The target is a MarR family transcriptional regulator from Desulfobacteraceae.

Target sequence: MTRPPKFSTQNPISSPQHQLHIQFQLLQLLAENPCMSQRDLSRKMGVALGRVNYCLTGLKEKGFIKLENFKGSTHHIRYAYILTPSGFEEKLRLTVRFLKRRLKEYEEIKTQIRSLTREVAQTDPTLLKNL

Starting antibody Fv, numbered sequentially along each chain: VH: QVQLQQSGAELMNPGASVKISCKSTGYTSPTLAMEWVKQRPGHGLEWMGEIMIRYGPTNHNEKFKGKAIFTADASSNTAYMELSSLTSEDSAVYYCARRRYGLLFWVNYWGQGTLVTVSA VL: DVLMTQTPLSLPVSLGDQASISCRSSQTLLSASGSNFLEWYLQKPGQSPKLLIYKASNRASGVPDRVSGSGSGTDFTLKISRVEAEDLGVYYCFQYLQWPFTFGGGTKLEIK

In silico complex, binder last:
């Protein structure tokens, strides 16, 4: 029922790195649909509503998004989180940054696979046939 | 490749309203706005505002708020601009444009322009 | 609003000359990420504007090497190293950092 305490505090991911990833996810989702509510974003990202609000506020303060009111389809006031031109550029920068990180992780995994394959080949090469 | 086709020239009486269309072909990204630009003879280019076709939010140059209304039909990928209470100051060529931000290089597409002439 | 001031308003040249057009903004166009949100357009008579330069210094597709952009912050320059007949028309700078986006007043490049 209740969450066990504190195992996630041993995760090597730092608070700034986690916040940057959340900022990237927000920019991606808002670039596709600027009309997502904070609750929609929270649900889609699996991130607490308060964290979404905090990160959106940071993006607004940095000038990467603009909150816009408008009269939409059914009710008088709707909200949109519109990426500014600099917000789209920041999204591109983060896309490249995270792509580079993924490529590095891929090379590390390739090295690990090579090492594991060598160990099996030295022990019982017939086990490689089933991979 | 995007092509923007605007509606034809309009000759209007003072005080009337006119609605200009701009149809996009070859592209459907919901993240691009359709922008509107006015060019009066001798006055250069003026950015009027934009609309996000799929979702409806607009950004206006305050100079044109109340003069120009931006709407869109996402199913036909067509944007519209309605000019009201026309005066001779509204006689101009009006362009629609789509600009692209993100992972791709900058891409700029412009309509051919729509001449609106308001008789004296 | 960001005011964009172009000079000169008219630039008469002979073919083969170098041409230089200045654009000054009332506010910096340098974003927090270090990019300048400035474009240069050429409009020939009876045609739509065509993008020449984006982010102050990057040539758009199909723009010849003789056309270049430079500058940062509030001061920007467009240069054409050897003017050809196809370069004639009205040049506009355009800022797209802040809404409302704004154009400069234009510079007409014309034959002496």

All structures and binding effects described here are computed, and none has been measured.

## Round 1: light-chain position 35

The binder is modified through light-chain Ser35Asn, and its predicted affinity for the target holds steady. Ser35, in CDR-L1, hydrogen bonds to Glu89 on a target helix. Asparagine keeps that bond and also packs against the glutamate. Both side chains can donate to a carboxylate, and the extra contact seems to add little. The starting design remains the best so far.

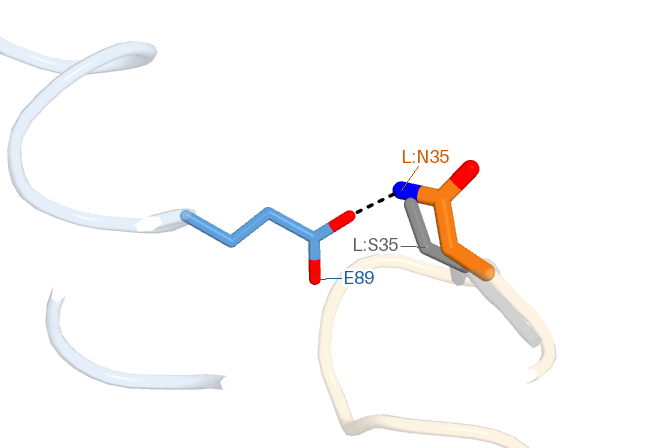
Light-chain Ser35Asn beside target Glu89, with the old side chain in gray, the new one in orange and the target in blue. Dashes in these pictures mark polar contacts in a single prediction; some don't hold up in repeat predictions, and the text doesn't count them.

## Round 2: heavy-chain 101 and light-chain 35

Following heavy-chain Tyr101Leu + light-chain Ser35Thr, predicted affinity is maintained relative to the best design so far. In CDR-H3, leucine takes over the tyrosine's packing against target Phe88, while Thr35 keeps the hydrogen bond to target Glu89 and rests against it. Light-chain Lys55 loses its salt bridge to that glutamate, and light-chain Phe37 leaves target Ser86. Each replacement appears able to do its predecessor's job, though a gain could be masking a loss. Neither is kept.

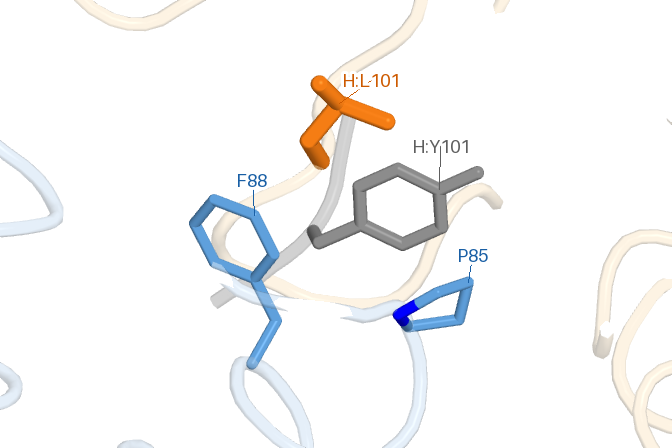
Heavy-chain Tyr101Leu with target Pro85 and Phe88.

## Round 3: heavy-chain position 55

Heavy-chain Tyr55Glu is expected to lower affinity for the target. The tyrosine, in CDR-H2, lies against the target loop formed by Asn33, Pro34 and Cys35. With glutamate the complex cannot be placed reliably, so any explanation is tentative. A carboxylate would be a poor substitute for a broad ring on this uncharged loop, especially with target Glu32 next door. Tyr55 stays.

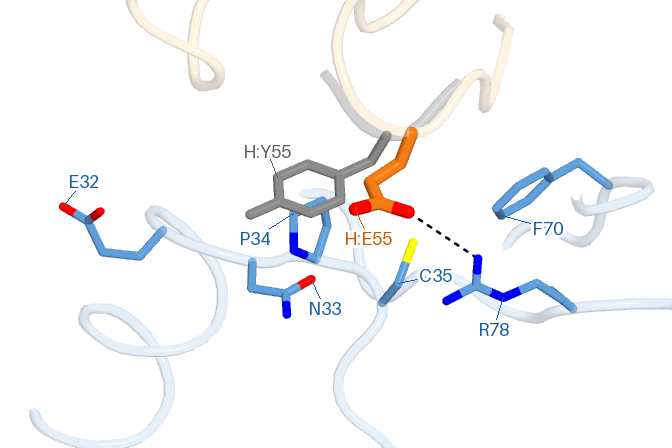
Heavy-chain Tyr55Glu with target Glu32, Asn33, Pro34, Cys35, Phe70 and Arg78.

## Round 4: light-chain position 31

With light-chain Ser31Thr, modelled affinity holds steady. This is another CDR-L1 serine that hydrogen bonds to target Glu89, and threonine offers the same hydroxyl to the same partner. Its added methyl group seems neither to help nor to interfere, and the substitution is not carried forward.

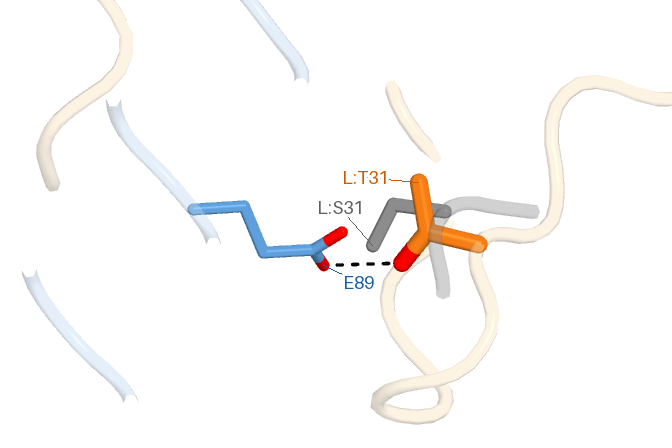
Light-chain Ser31Thr and target Glu89, with the old binder superimposed on the new pose.

## Round 5: heavy-chain position 31

After heavy-chain Thr31Asp, predicted affinity stays close to that of the best design so far. The CDR-H1 threonine packs against target Ala31, Glu32 and Phe88, whereas aspartate only grazes them. Meanwhile, heavy-chain Pro57 picks up a contact with target Ile82. Either the threonine's packing is worth little or the new contact makes up for it. The starting design stands.

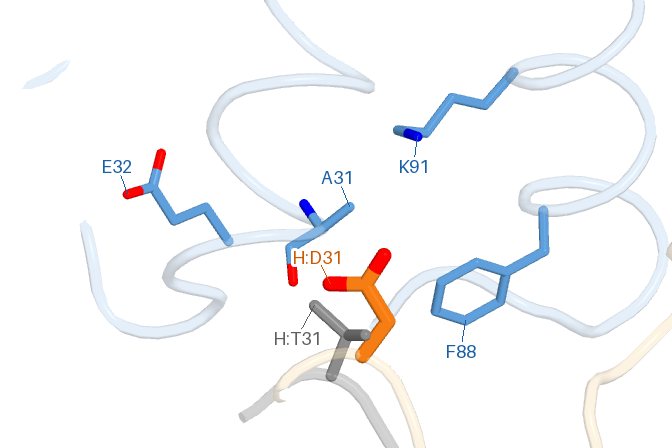
Heavy-chain Thr31Asp with target Ala31, Glu32, Phe88 and Lys91.

## Round 6: light-chain position 96

Light-chain Tyr96Asp is expected to raise affinity. Tyrosine and aspartate alike make only glancing contact with target Pro85 from this CDR-L3 position, and the other change is that light-chain Phe37 stops packing on target Ser86. The contacts do not explain the gain, and they give no sign that the charge is useful. The Asp96 variant becomes the best design so far.

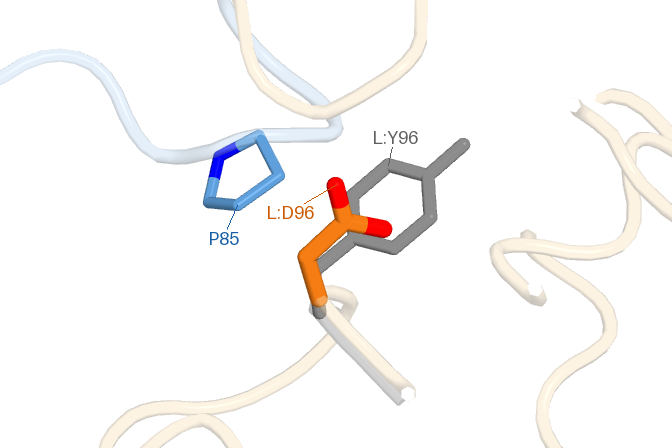
Light-chain Tyr96Asp near target Pro85.

## Round 7: light-chain position 31

When the binder takes on light-chain Ser31Arg, its predicted affinity falls. Arginine might seem a natural partner for target Glu89, but no salt bridge forms. The serine's hydrogen bond disappears, and the new side chain merely brushes target Ser86. Light-chain Phe37 regains its contact with Ser86, while heavy-chain Met52 loses target Ile82. Since threonine is tolerated here, arginine is probably too long for a spot that suits a short side chain. Ser31 is retained.

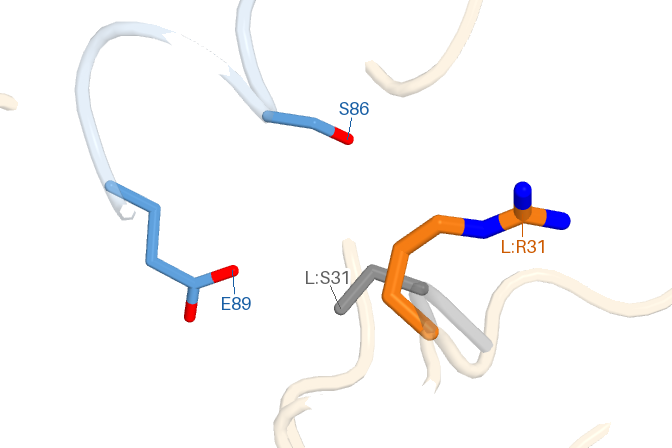
Light-chain Ser31Arg with target Ser86 and Glu89.

## Round 8: heavy-chain 55 and light-chain 97

Following heavy-chain Tyr55Ile + light-chain Leu97Val, computed affinity decreases against the best design so far. Isoleucine still packs on target Asn33, Pro34 and Cys35. In CDR-L3, valine gives up the leucine's faint contact with target Pro85 and Ser86.

The rest of the interface shifts too. Light-chain Ala32 reaches target Lys62 and Phe64, and light-chain Ser33 also meets Phe64. Heavy-chain Met52 loses target Ile82, and both heavy-chain Leu103 and light-chain Ser31 let go of target Glu89. Together with round 3, this suggests a preference for tyrosine at heavy-chain 55, but the valine could equally be responsible. Both substitutions are dropped.

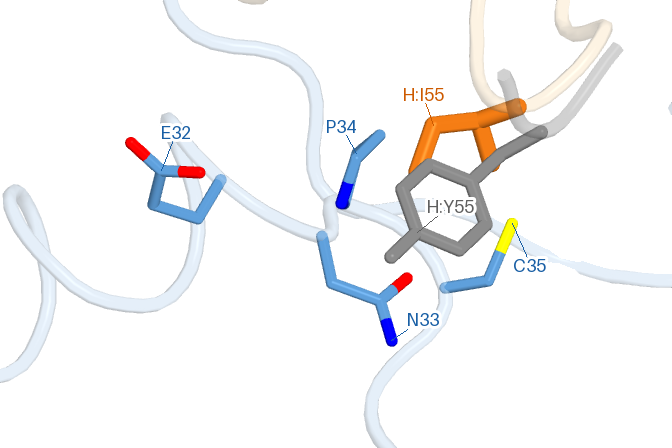
Heavy-chain Tyr55Ile with target Glu32, Asn33, Pro34 and Cys35.

## Round 9: heavy-chain 59 and light-chain 96

Heavy-chain Asn59Ser + light-chain Asp96Ile is expected to strengthen binding. In CDR-H2, Asn59 hydrogen bonds to Lys66 on a target strand, and the shorter serine bonds to neighboring Glu68 instead. Ile96 packs against target Pro85, which the aspartate hardly reaches, and a nonpolar side chain is a sensible match for a proline ring.

Heavy-chain Leu103 trades target Glu89 for the more hydrophobic Val96, and light-chain Ala32 settles against target Lys62 and Phe64. Light-chain Trp99 leaves Pro85, and light-chain Ser31 loses its bond to Glu89, so that bond is evidently dispensable in this setting. The credit cannot be divided between the substitutions, and both go into the new best design so far.

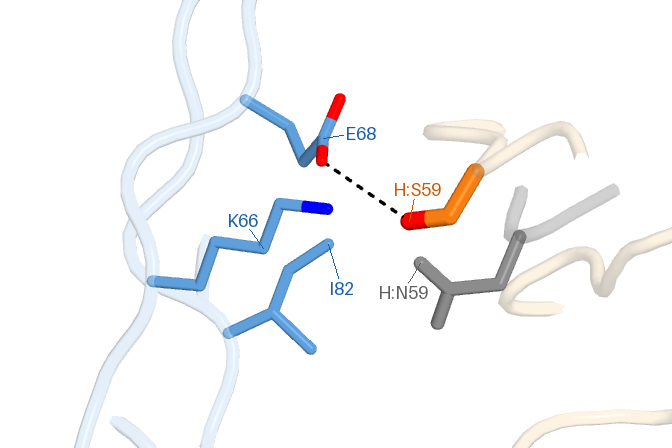
Heavy-chain Asn59Ser with target Lys66, Glu68 and Ile82.

## Round 10: heavy-chain position 101

With heavy-chain Tyr101Ser, predicted affinity falls sharply. The tyrosine here covers target Pro85 and Phe88, while serine makes no lasting contact with the target. Nearby, heavy-chain Leu103 comes away from target Leu92 and Val96, and light-chain Ala32 loses target Lys62. Contacts gained elsewhere do not compensate: heavy-chain Met52 with target Pro34, heavy-chain Ser59 with target Lys66, and light-chain Trp99 with Pro85.

Leucine is tolerated at this position in round 2, albeit alongside another substitution, so the likely requirement is nonpolar bulk, which need not be aromatic. Tyr101 stays.

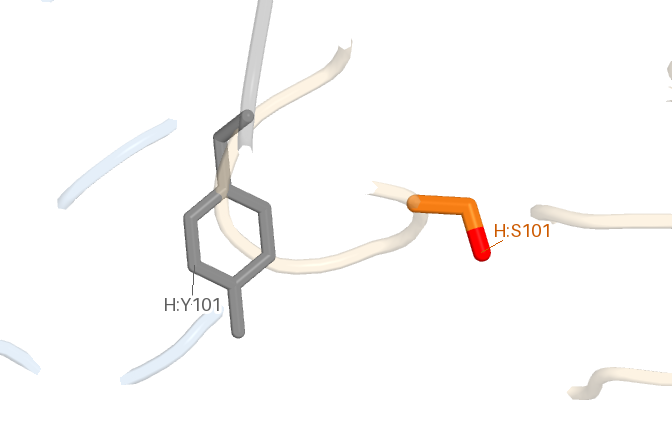
Heavy-chain Tyr101Ser, with the old binder superimposed on the new pose and no target residue near enough to draw.

## Round 11: heavy-chain position 103

Following heavy-chain Leu103Ile, modelled affinity is maintained. From CDR-H3, leucine packs on Leu92 and Val96, a turn apart on a target helix. Isoleucine, which branches closer to the backbone, keeps only Val96. This hydrophobic patch seems forgiving about exact shape, and the best design so far keeps its leucine.

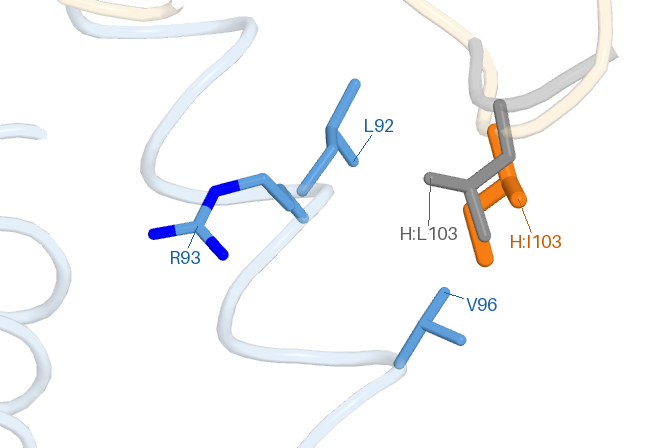
Heavy-chain Leu103Ile with target Leu92, Arg93 and Val96.

## Round 12: light-chain position 99

Light-chain Trp99Tyr is expected to increase affinity. The CDR-L3 tryptophan packs against target Lys66, Ile82 and Thr84. Tyrosine keeps Lys66 and Thr84 and gives up Ile82. At the same time, heavy-chain Glu50 forms a salt bridge with Lys66, and heavy-chain Ser59 gains a hydrogen bond to it.

A plausible reading is that the smaller ring still supports the lysine's aliphatic stem while leaving its charged tip room to reach heavy-chain partners. Tyr99 is carried forward in the new best design so far.

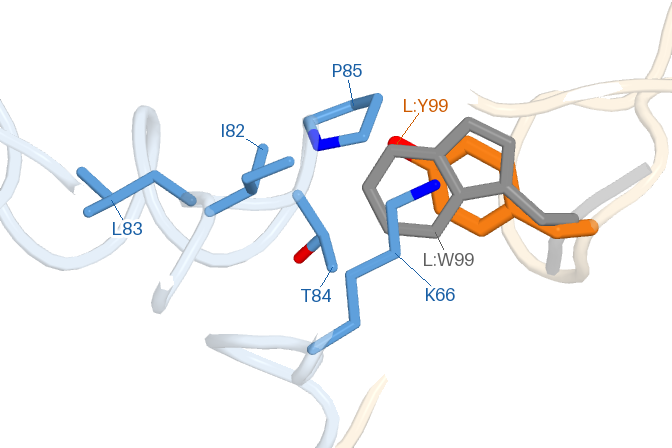
Light-chain Trp99Tyr with target Lys66, Ile82, Leu83, Thr84 and Pro85.

## Round 13: light-chain position 97

The binder is altered by light-chain Leu97Ile, and its predicted affinity is essentially unchanged. Both side chains sit at the fringe of the interface, just skimming target Ser86. Light-chain Ser33 loses its packing on target Phe64 at no apparent cost. Exchanging isomers probably matters little with so slight a contact, and Leu97 remains.

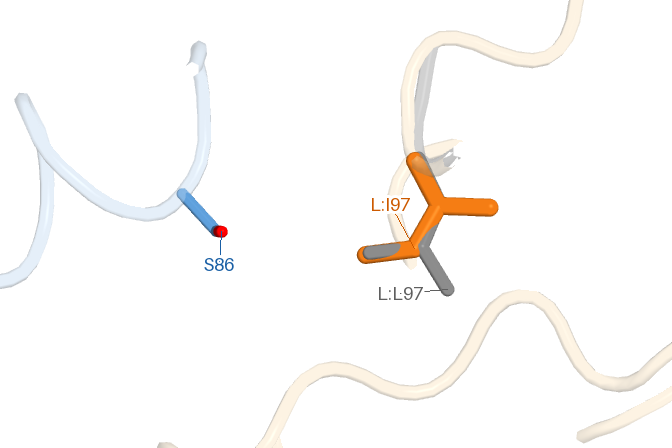
Light-chain Leu97Ile near target Ser86.

## Round 14: heavy-chain 56 and light-chain 99

After heavy-chain Gly56Ile + light-chain Tyr99Glu, computed affinity drops far below that of the best design so far. Gly56, in CDR-H2, lightly touches target Phe70, and isoleucine finds no stable contact. Glu99 packs against target Lys66 and forms a salt bridge with it, but loses target Thr84 and brings its negative charge close to target Glu68. New packing appears between heavy-chain Thr31 and target Pro34, heavy-chain Pro57 and target Ile82, and light-chain Lys55 and target Glu89.

Repulsion and the loss of the ring may outweigh the salt bridge, particularly as heavy-chain Glu50 already pairs with that lysine. Replacing a flexible glycine with a branched residue could also strain CDR-H2. The two effects cannot be separated, and neither substitution is kept.

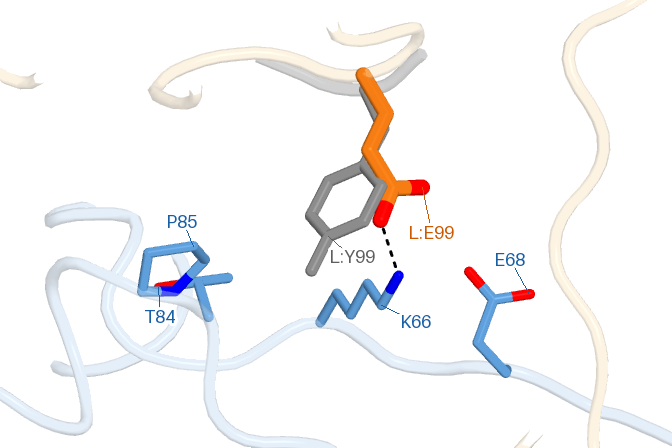
Light-chain Tyr99Glu with target Lys66, Glu68, Thr84 and Pro85.

## Round 15: light-chain position 37

Light-chain Phe37Asn is expected to weaken binding greatly. The CDR-L1 phenylalanine lies across target Pro85, Ser86 and Glu89, at the start of a helix. Asparagine loses Pro85 and scarcely reaches the others, and light-chain Ser33 loses its hydrogen bond to Glu89. The ring probably both buries this surface and steadies the loop that presents the serine, which a small amide cannot do. Phe37 is retained.

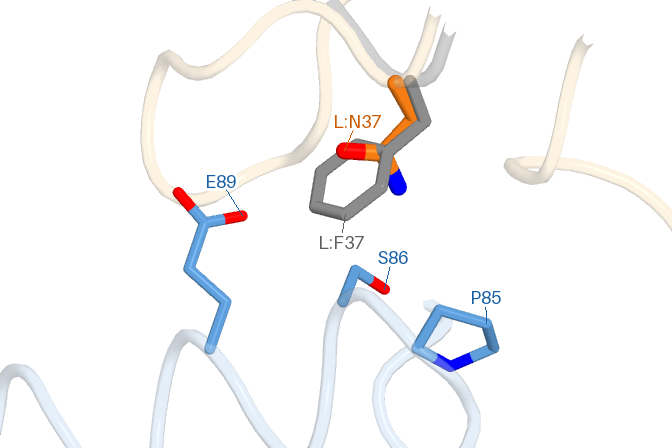
Light-chain Phe37Asn with target Pro85, Ser86 and Glu89.

## The final design

The best design overall comes from round 12 and differs from the start by heavy-chain Asn59Ser + light-chain Tyr96Ile + light-chain Trp99Tyr. Its predicted binding is far better than that of the starting design, though the modelled interface is only moderately certain.

Final sequence: VH: QVQLQQSGAELMNPGASVKISCKSTGYTSPTLAMEWVKQRPGHGLEWMGEIMIRYGPTSHNEKFKGKAIFTADASSNTAYMELSSLTSEDSAVYYCARRRYGLLFWVNYWGQGTLVTVSA VL: DVLMTQTPLSLPVSLGDQASISCRSSQTLLSASGSNFLEWYLQKPGQSPKLLIYKASNRASGVPDRVSGSGSGTDFTLKISRVEAEDLGVYYCFQILQYPFTFGGGTKLEIK

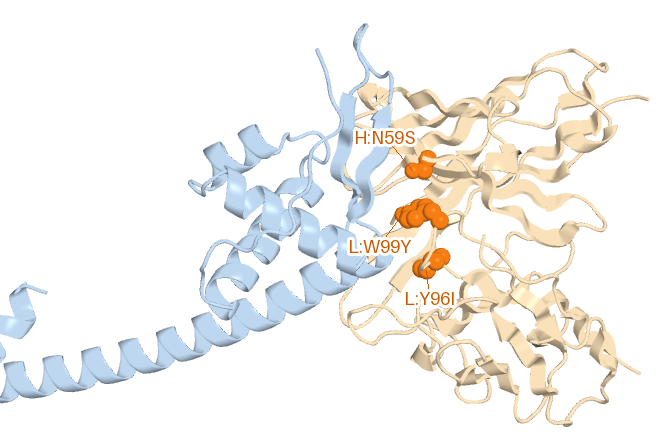
The whole final complex, with the target in pale blue, the binder in pale orange and the side chains that differ from the start as orange spheres.

## What the target asks of a binder

Most clearly, the predictions favor large nonpolar side chains over the target's Pro85 to Glu89 stretch. Heavy-chain Tyr101 covers Pro85 and Phe88, and light-chain Phe37 covers Pro85, Ser86 and Glu89. A small polar residue at either position is predicted to be very costly. Light-chain Ile96 and Phe101 add packing on Pro85, and either leucine or isoleucine at heavy-chain 103 suits target Val96.

Around target Lys66 and Glu68, the favored arrangement is tyrosine at light-chain 99, in preference to tryptophan, with heavy-chain Glu50 supplying the countercharge and heavy-chain Ser59 bonding to both residues. Target Glu89 is served by short hydrogen-bond donors at light-chain 33 and 35 and by light-chain Lys55. On the target's Asn33 to Cys35 loop, no replacement tried does as well as heavy-chain Tyr55, which in the final model also hydrogen bonds to the backbone of target Glu32.

The predictions argue against adding a charge simply because an opposite one lies nearby, as with arginine at light-chain 31, and against glutamate at heavy-chain 55. Glutamate at light-chain 99 and isoleucine at heavy-chain 56 are strongly disfavored together, although the share of each is unknown. Conservative exchanges at light-chain 31, 35 and 97 are tolerated but bring no predicted gain.